The target is an L,D-transpeptidase from Hyphomicrobiales.

Target sequence: MLTGCTVTIQSDIEEGLVRADQHTAEPFQVRLVDRSRYAAEYRPQRVAKSTDETPGTIIVDTRARQLFLTENAKTAMRYGVAVGASGHSWKGVAYIGRKAKWPAWYPTDDMHLQTPGLPRRIEPGLSNPLGARALYLFAEGRDTLYRIHGTSEPWTIGTEASSGCIRLVNEDIIELFERVQLHAKVIVI

Starting minibinder sequence: MSVKEKLKELVKELFELYLSEHEKGIDDDEEYERLLRRIVEKGKNFKEEQGLSDEEFKKLLKEAKEEMGKESPAYVFIIELIYAGTFQ

Structure prediction before any mutation:
Amino acid sequence: MLTGCTVTIQSDIEEGLVRADQHTAEPFQVRLVDRSRYAAEYRPQRVAKSTDETPGTIIVDTRARQLFLTENAKTAMRYGVAVGASGHSWKGVAYIGRKAKWPAWYPTDDMHLQTPGLPRRIEPGLSNPLGARALYLFAEGRDTLYRIHGTSEPWTIGTEASSGCIRLVNEDIIELFERVQLHAKVIVI
Amino acid sequence: MSVKEKLKELVKELFELYLSEHEKGIDDDEEYERLLRRIVEKGKNFKEEQGLSDEEFKKLLKEAKEEMGKESPAYVFIIELIYAGTFQ
């Protein structure tokens, strides 16, 4: 009885963004976030590695709302994340089975029932809930429906959002994406 | 070559296919699903070509997973895709 993570389409909300970005090669404008609006523990930071996992492993601490990418024997990169509501959480061990830049989003049948008129496919872009990147979690040869992805709602980082998977601000997921290999191990605790 | 070694060669080939398709960019869920089906079908074709029963193939996949997992989790990922698509 596994339910995948859900992604909620939100109405227009005033953005806490500072300025146009430096990602000029992207097909859509990547707006930078105002980091002064984040608690320090949710800003990207290199930290001491506290696990025996090999380099390139992703560890998501859903209670702390932090994601770690192990770099070597000594260090990991830590990112702030938003996680789904407790009724939508997934925990376990998975692997990155797919990576996509500016993914289209295909809401589930259940989402269509909950929000009549939701399109079957939402185009890539700034309003797409998956944002600039998505990393897709697979376990035992199956799509878990759980994703690590960008967001159109950067103010939710460090909180428990009403729906969705693991979210990072777009500039952070773009950086993480470049460091993550297909087949990378993911531990969600 | 033994059947197990032939399977291991197939697994490596399938991971290279998987990587090369991702380098082209797979932004469409249907395109991604076609890639997965293609991988599973190549595994099913291998099973048929080698004349393996379901139980023989399951055993072979388990053994290959244990051995190739020591080299890379990438091969485990491919083997698990084949298993799930064939038997589940």

All structures and outcomes described here were computed rather than measured.

The first variant, D29K, changed a residue in the binder's second helix that formed a salt bridge with target Arg98 and lay against target Tyr106. It was predicted to be very harmful. No reliable bound arrangement emerged, plausibly because lysine placed a positive charge beside the arginine and turned attraction into repulsion.

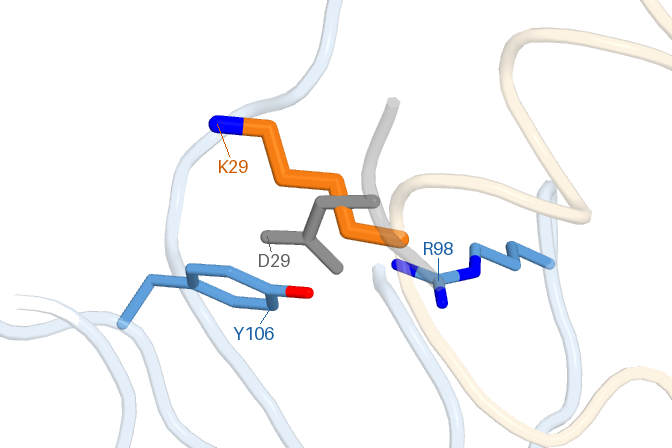
D29K is shown with the old side chain in gray, the new one in orange, and target Arg98 and Tyr106 in blue. Dashes in these pictures mark polar contacts in a single prediction; only those that persist from model to model count as bonds in the text.

E80D shortened binder Glu80, which rested against target Glu140 from the fourth helix. The variant performed about as well as the starting design in silico and was not kept. Asp80 still reached Glu140, suggesting that a shorter acid sufficed, although binder Pro73 lost touch with target Tyr95.

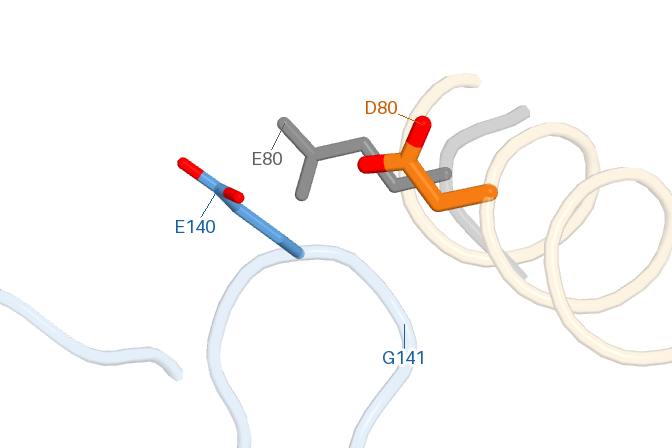
E80D is shown beside target Glu140 and Gly141.

In the first helix, F15V replaced a phenylalanine that contacted target His183. This variant outperformed the starting design by a wide margin in silico and became the working design. Val15 made no lasting target contact, but binder His22 gained contact with target Lys99, including a hydrogen bond to its backbone, and binder Pro73 met His183. Removing the bulky ring may have let neighboring residues settle more closely.

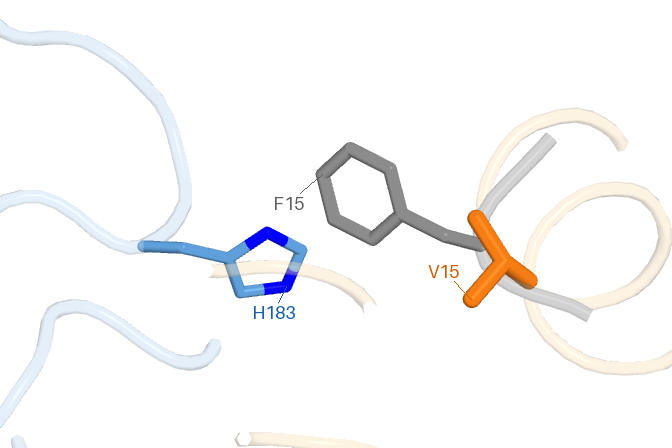
F15V is shown next to target His183.

H22W enlarged binder His22, which now touched target Arg98, Lys99 and Leu182. The substitution was expected to hurt considerably. Tryptophan preserved the contact and backbone hydrogen bond with Lys99 but lost Arg98 and Leu182, so its larger ring probably fitted the site poorly.

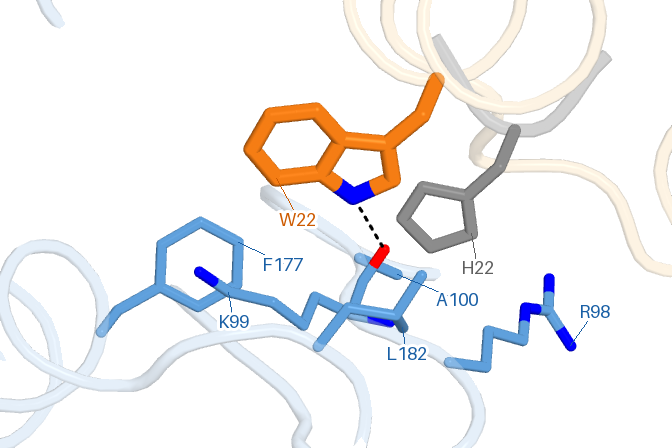
H22W is shown among target Arg98, Lys99, Ala100, Phe177 and Leu182.

Binder Leu19 only grazed target Leu182 and His183, and L19Y put a tyrosine in its place. The variant fell far short of the working design in silico. Tyr19 lay against both residues and hydrogen-bonded to His183 and the Leu182 backbone, while binder Asp27 and Asp28 gained polar contacts with target Lys101 and Arg121, respectively. However, binder His22 and Tyr32 lost their hydrogen bonds to the target backbone, and binder Leu36 left target Phe138. The new contacts may have come at the price of shifting the binder.

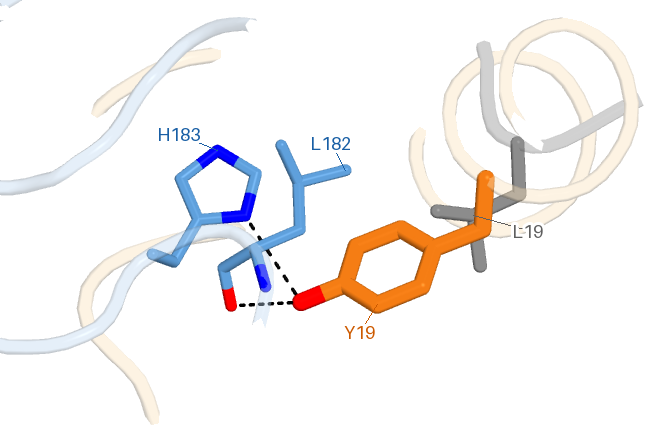
L19Y is shown with target Leu182 and His183.

H22E substituted an acid for the binder histidine that contacted target Arg98, Lys99 and Leu182. It was predicted to be harmful. Glu22 touched only Leu182, and the nearby positive charges apparently did not make up for the lost packing and backbone hydrogen bond.

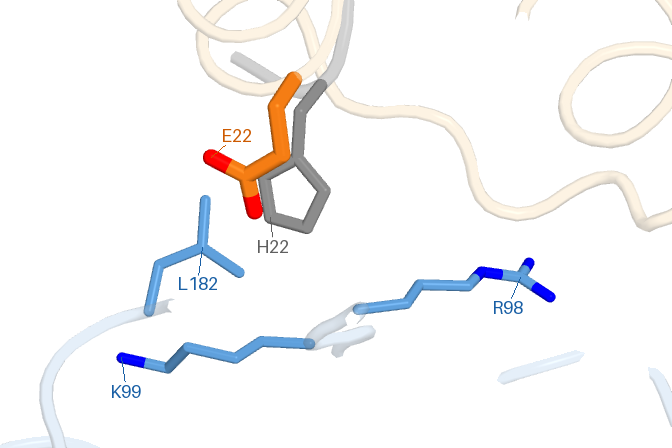
H22E is shown near target Arg98, Lys99 and Leu182.

In the second helix, Y32E replaced a tyrosine that lay against target Arg98 and Phe138 and hydrogen-bonded to the backbone of target Gly97. The variant underperformed severely in silico. The binder could not be placed with confidence, perhaps because a flexible, charged side chain could not cover the surface that the ring had occupied.

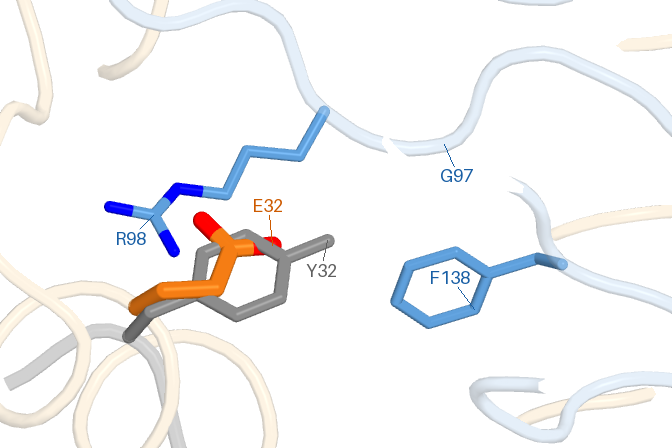
Y32E is shown with target Gly97, Arg98 and Phe138.

A84L added bulk at binder Ala84, which sat against target Gly141. This was expected to hurt greatly, and modelling gave no dependable complex. Glycine allows a helix to approach closely, so there was probably little room for more than a methyl group.

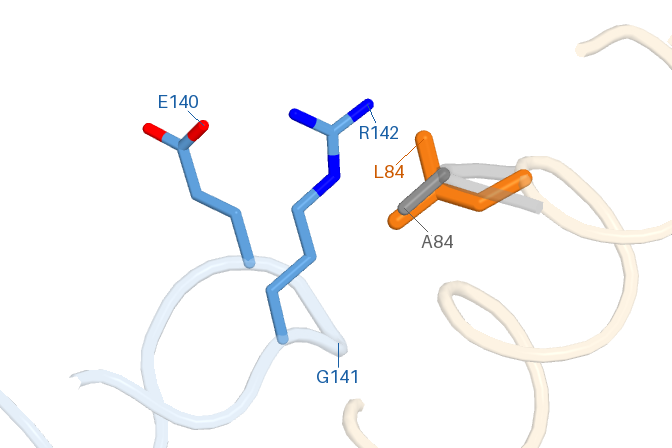
A84L is shown beside target Glu140, Gly141 and Arg142.

D29L made binder Asp29, the partner of target Arg98 and Tyr106, nonpolar. The prediction was that it would be very harmful. Leu29 still touched Tyr106, and binder Val76 reached target Tyr95, but the salt bridge was gone. Leaving Arg98 without this polar partner was the likely cost.

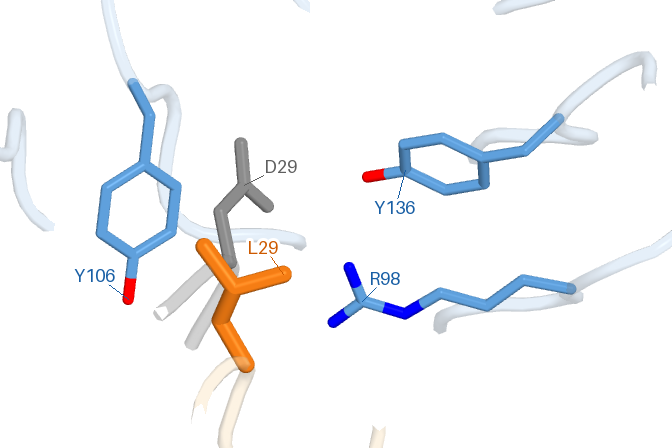
D29L is shown with target Arg98, Tyr106 and Tyr136.

Y32F removed the hydroxyl from binder Tyr32, which bonded to the target Gly97 backbone while resting on target Arg98 and Phe138. The substitution was predicted to be helpful and joined F15V in the working design. Phe32 gave up the hydrogen bond but kept both ring contacts, and binder Val76 met target Tyr95. Together with Y32E, this suggested that the ring mattered most, and that the hydrogen bond did not repay the cost of burying a hydroxyl.

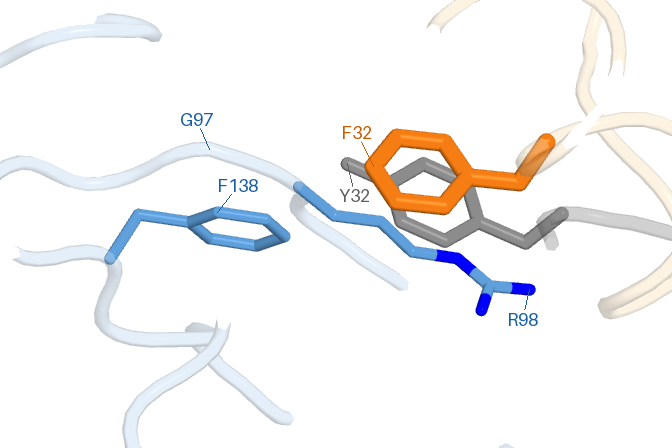
Y32F is shown against target Gly97, Arg98 and Phe138.

In this background, binder His22 touched target Lys99 and Leu182 and bonded to the Lys99 backbone. H22F, which gave it a nonpolar ring, underperformed by a large margin in silico. Phe22 touched the same residues but could not make the hydrogen bond, and binder Phe77 lost contact with target Tyr95. Aromatic character alone seemed insufficient here.

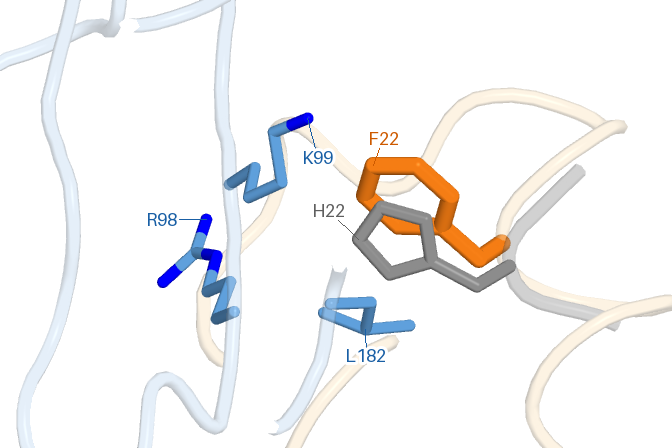
H22F is shown near target Arg98, Lys99 and Leu182.

E80V replaced binder Glu80, which by now both touched target Glu140 and hydrogen-bonded to its backbone. The change was expected to hurt. Valine kept the contact without the bond. Elsewhere, binder His22 traded target Lys99 for Arg98, and binder Pro73 left target Tyr95. Since aspartate had been tolerated earlier, a polar side chain probably suited this target loop better.

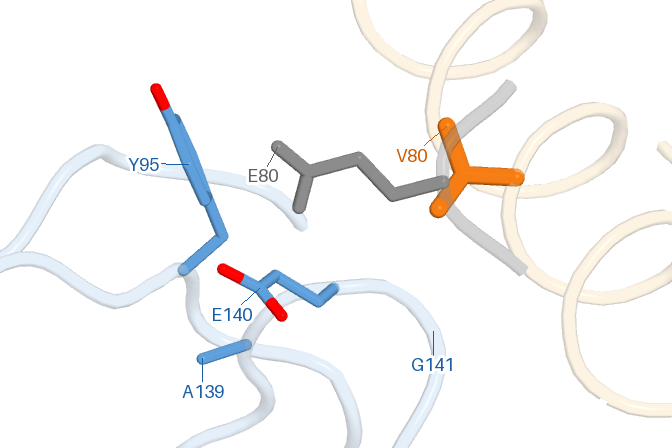
E80V is shown with target Tyr95, Ala139, Glu140 and Gly141.

H22W was then tried on the F15V+Y32F design, where the histidine contacted target Lys99 and Leu182. It underperformed the working design in silico. Trp22 retained both contacts and the hydrogen bond to the Lys99 backbone, so the contacts did not explain the decline.

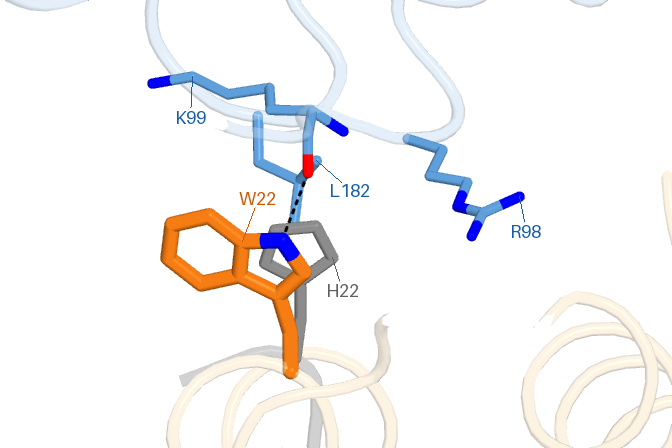
H22W is shown beside target Arg98, Lys99 and Leu182.

L81A trimmed binder Leu81, which only brushed target Gly141. It was predicted to be harmful. Ala81 remained in marginal contact, while binder Asp27 and Asp28 gained hydrogen bonds to the target and binder His22 and Phe77 lost packing against target Lys99 and Tyr95, respectively. The leucine may have helped to hold the binder's helices in position.

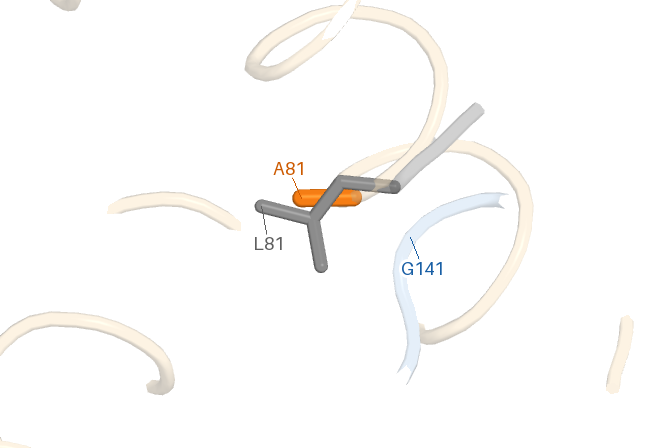
L81A is shown next to target Gly141.

Y18S removed a large ring from the first helix, where binder Tyr18 bonded to the target Gly97 backbone and touched target Leu182 and His183. The variant outperformed the working design in silico and took its place. Ser18 hydrogen-bonded to His183, and binder Leu19, Phe32 and Pro73 gained contacts with target His183, Gly97 and Ala184, respectively. Binder His22 lost its contact and bond with target Lys99, and Pro73 left His183. As with F15V, a smaller residue may have allowed a better overall fit.

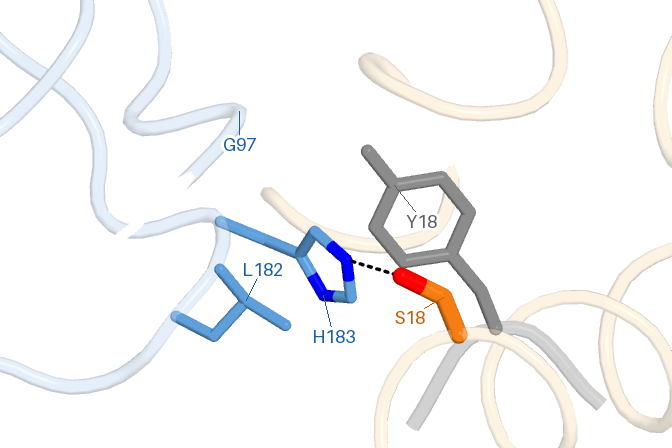
Y18S is shown with target Gly97, Leu182 and His183.

D29T put a neutral, polar residue in place of the binder aspartate that paired with target Arg98 and touched target Tyr106. It was predicted to be harmless but offered no clear gain, so Asp29 stayed. Thr29 hydrogen-bonded to Arg98 and kept the Tyr106 contact. Set beside the lysine and leucine variants, this implied that a hydrogen-bond acceptor could serve without a full negative charge, at least in this background.

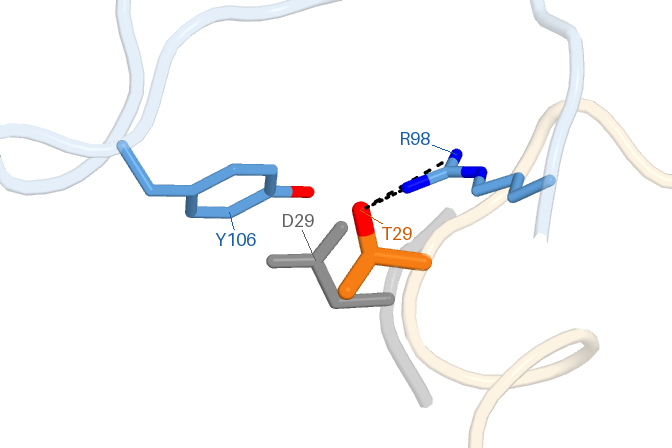
D29T is shown beside target Arg98 and Tyr106.

The best design overall carried F15V+Y18S+Y32F. It far outperformed the starting design in silico, and its interface was predicted with confidence.

Final sequence: MSVKEKLKELVKELVELSLSEHEKGIDDDEEFERLLRRIVEKGKNFKEEQGLSDEEFKKLLKEAKEEMGKESPAYVFIIELIYAGTFQ

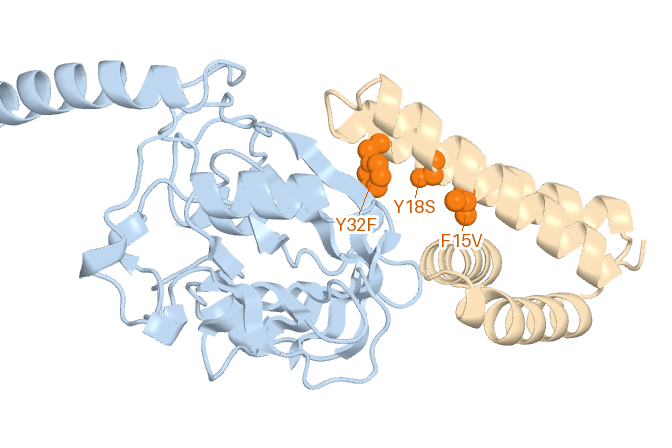
The whole final complex is shown with the target in pale blue, the binder in pale orange, and the side chains that differ from the start as orange spheres.

The predictions favored a binder that covered the target's strands with nonpolar side chains and met nearby polar groups with compatible partners. Binder Phe32, Leu36 and Phe77 gathered around target Phe138, with Pro73, Val76 and Phe77 against target Tyr95. Of these binder positions only 32 was varied, and phenylalanine served best there. Binder position 29 favored aspartate or threonine facing target Arg98, and position 80 an acid beside the target Glu140 backbone. Histidine was preferred to every replacement tried at binder position 22, although its hydrogen bond was absent from the final model, and leucine was preferred to alanine at 81.

Small side chains were favored at binder positions 15 and 18, near target His183, and at 84, against target Gly141. The predictions argued against added bulk at binder positions 19, 22 and 84, a positive or nonpolar residue at 29, an acid at 32 and valine at 80. Overall fit appeared to count for more than any added hydrogen bond.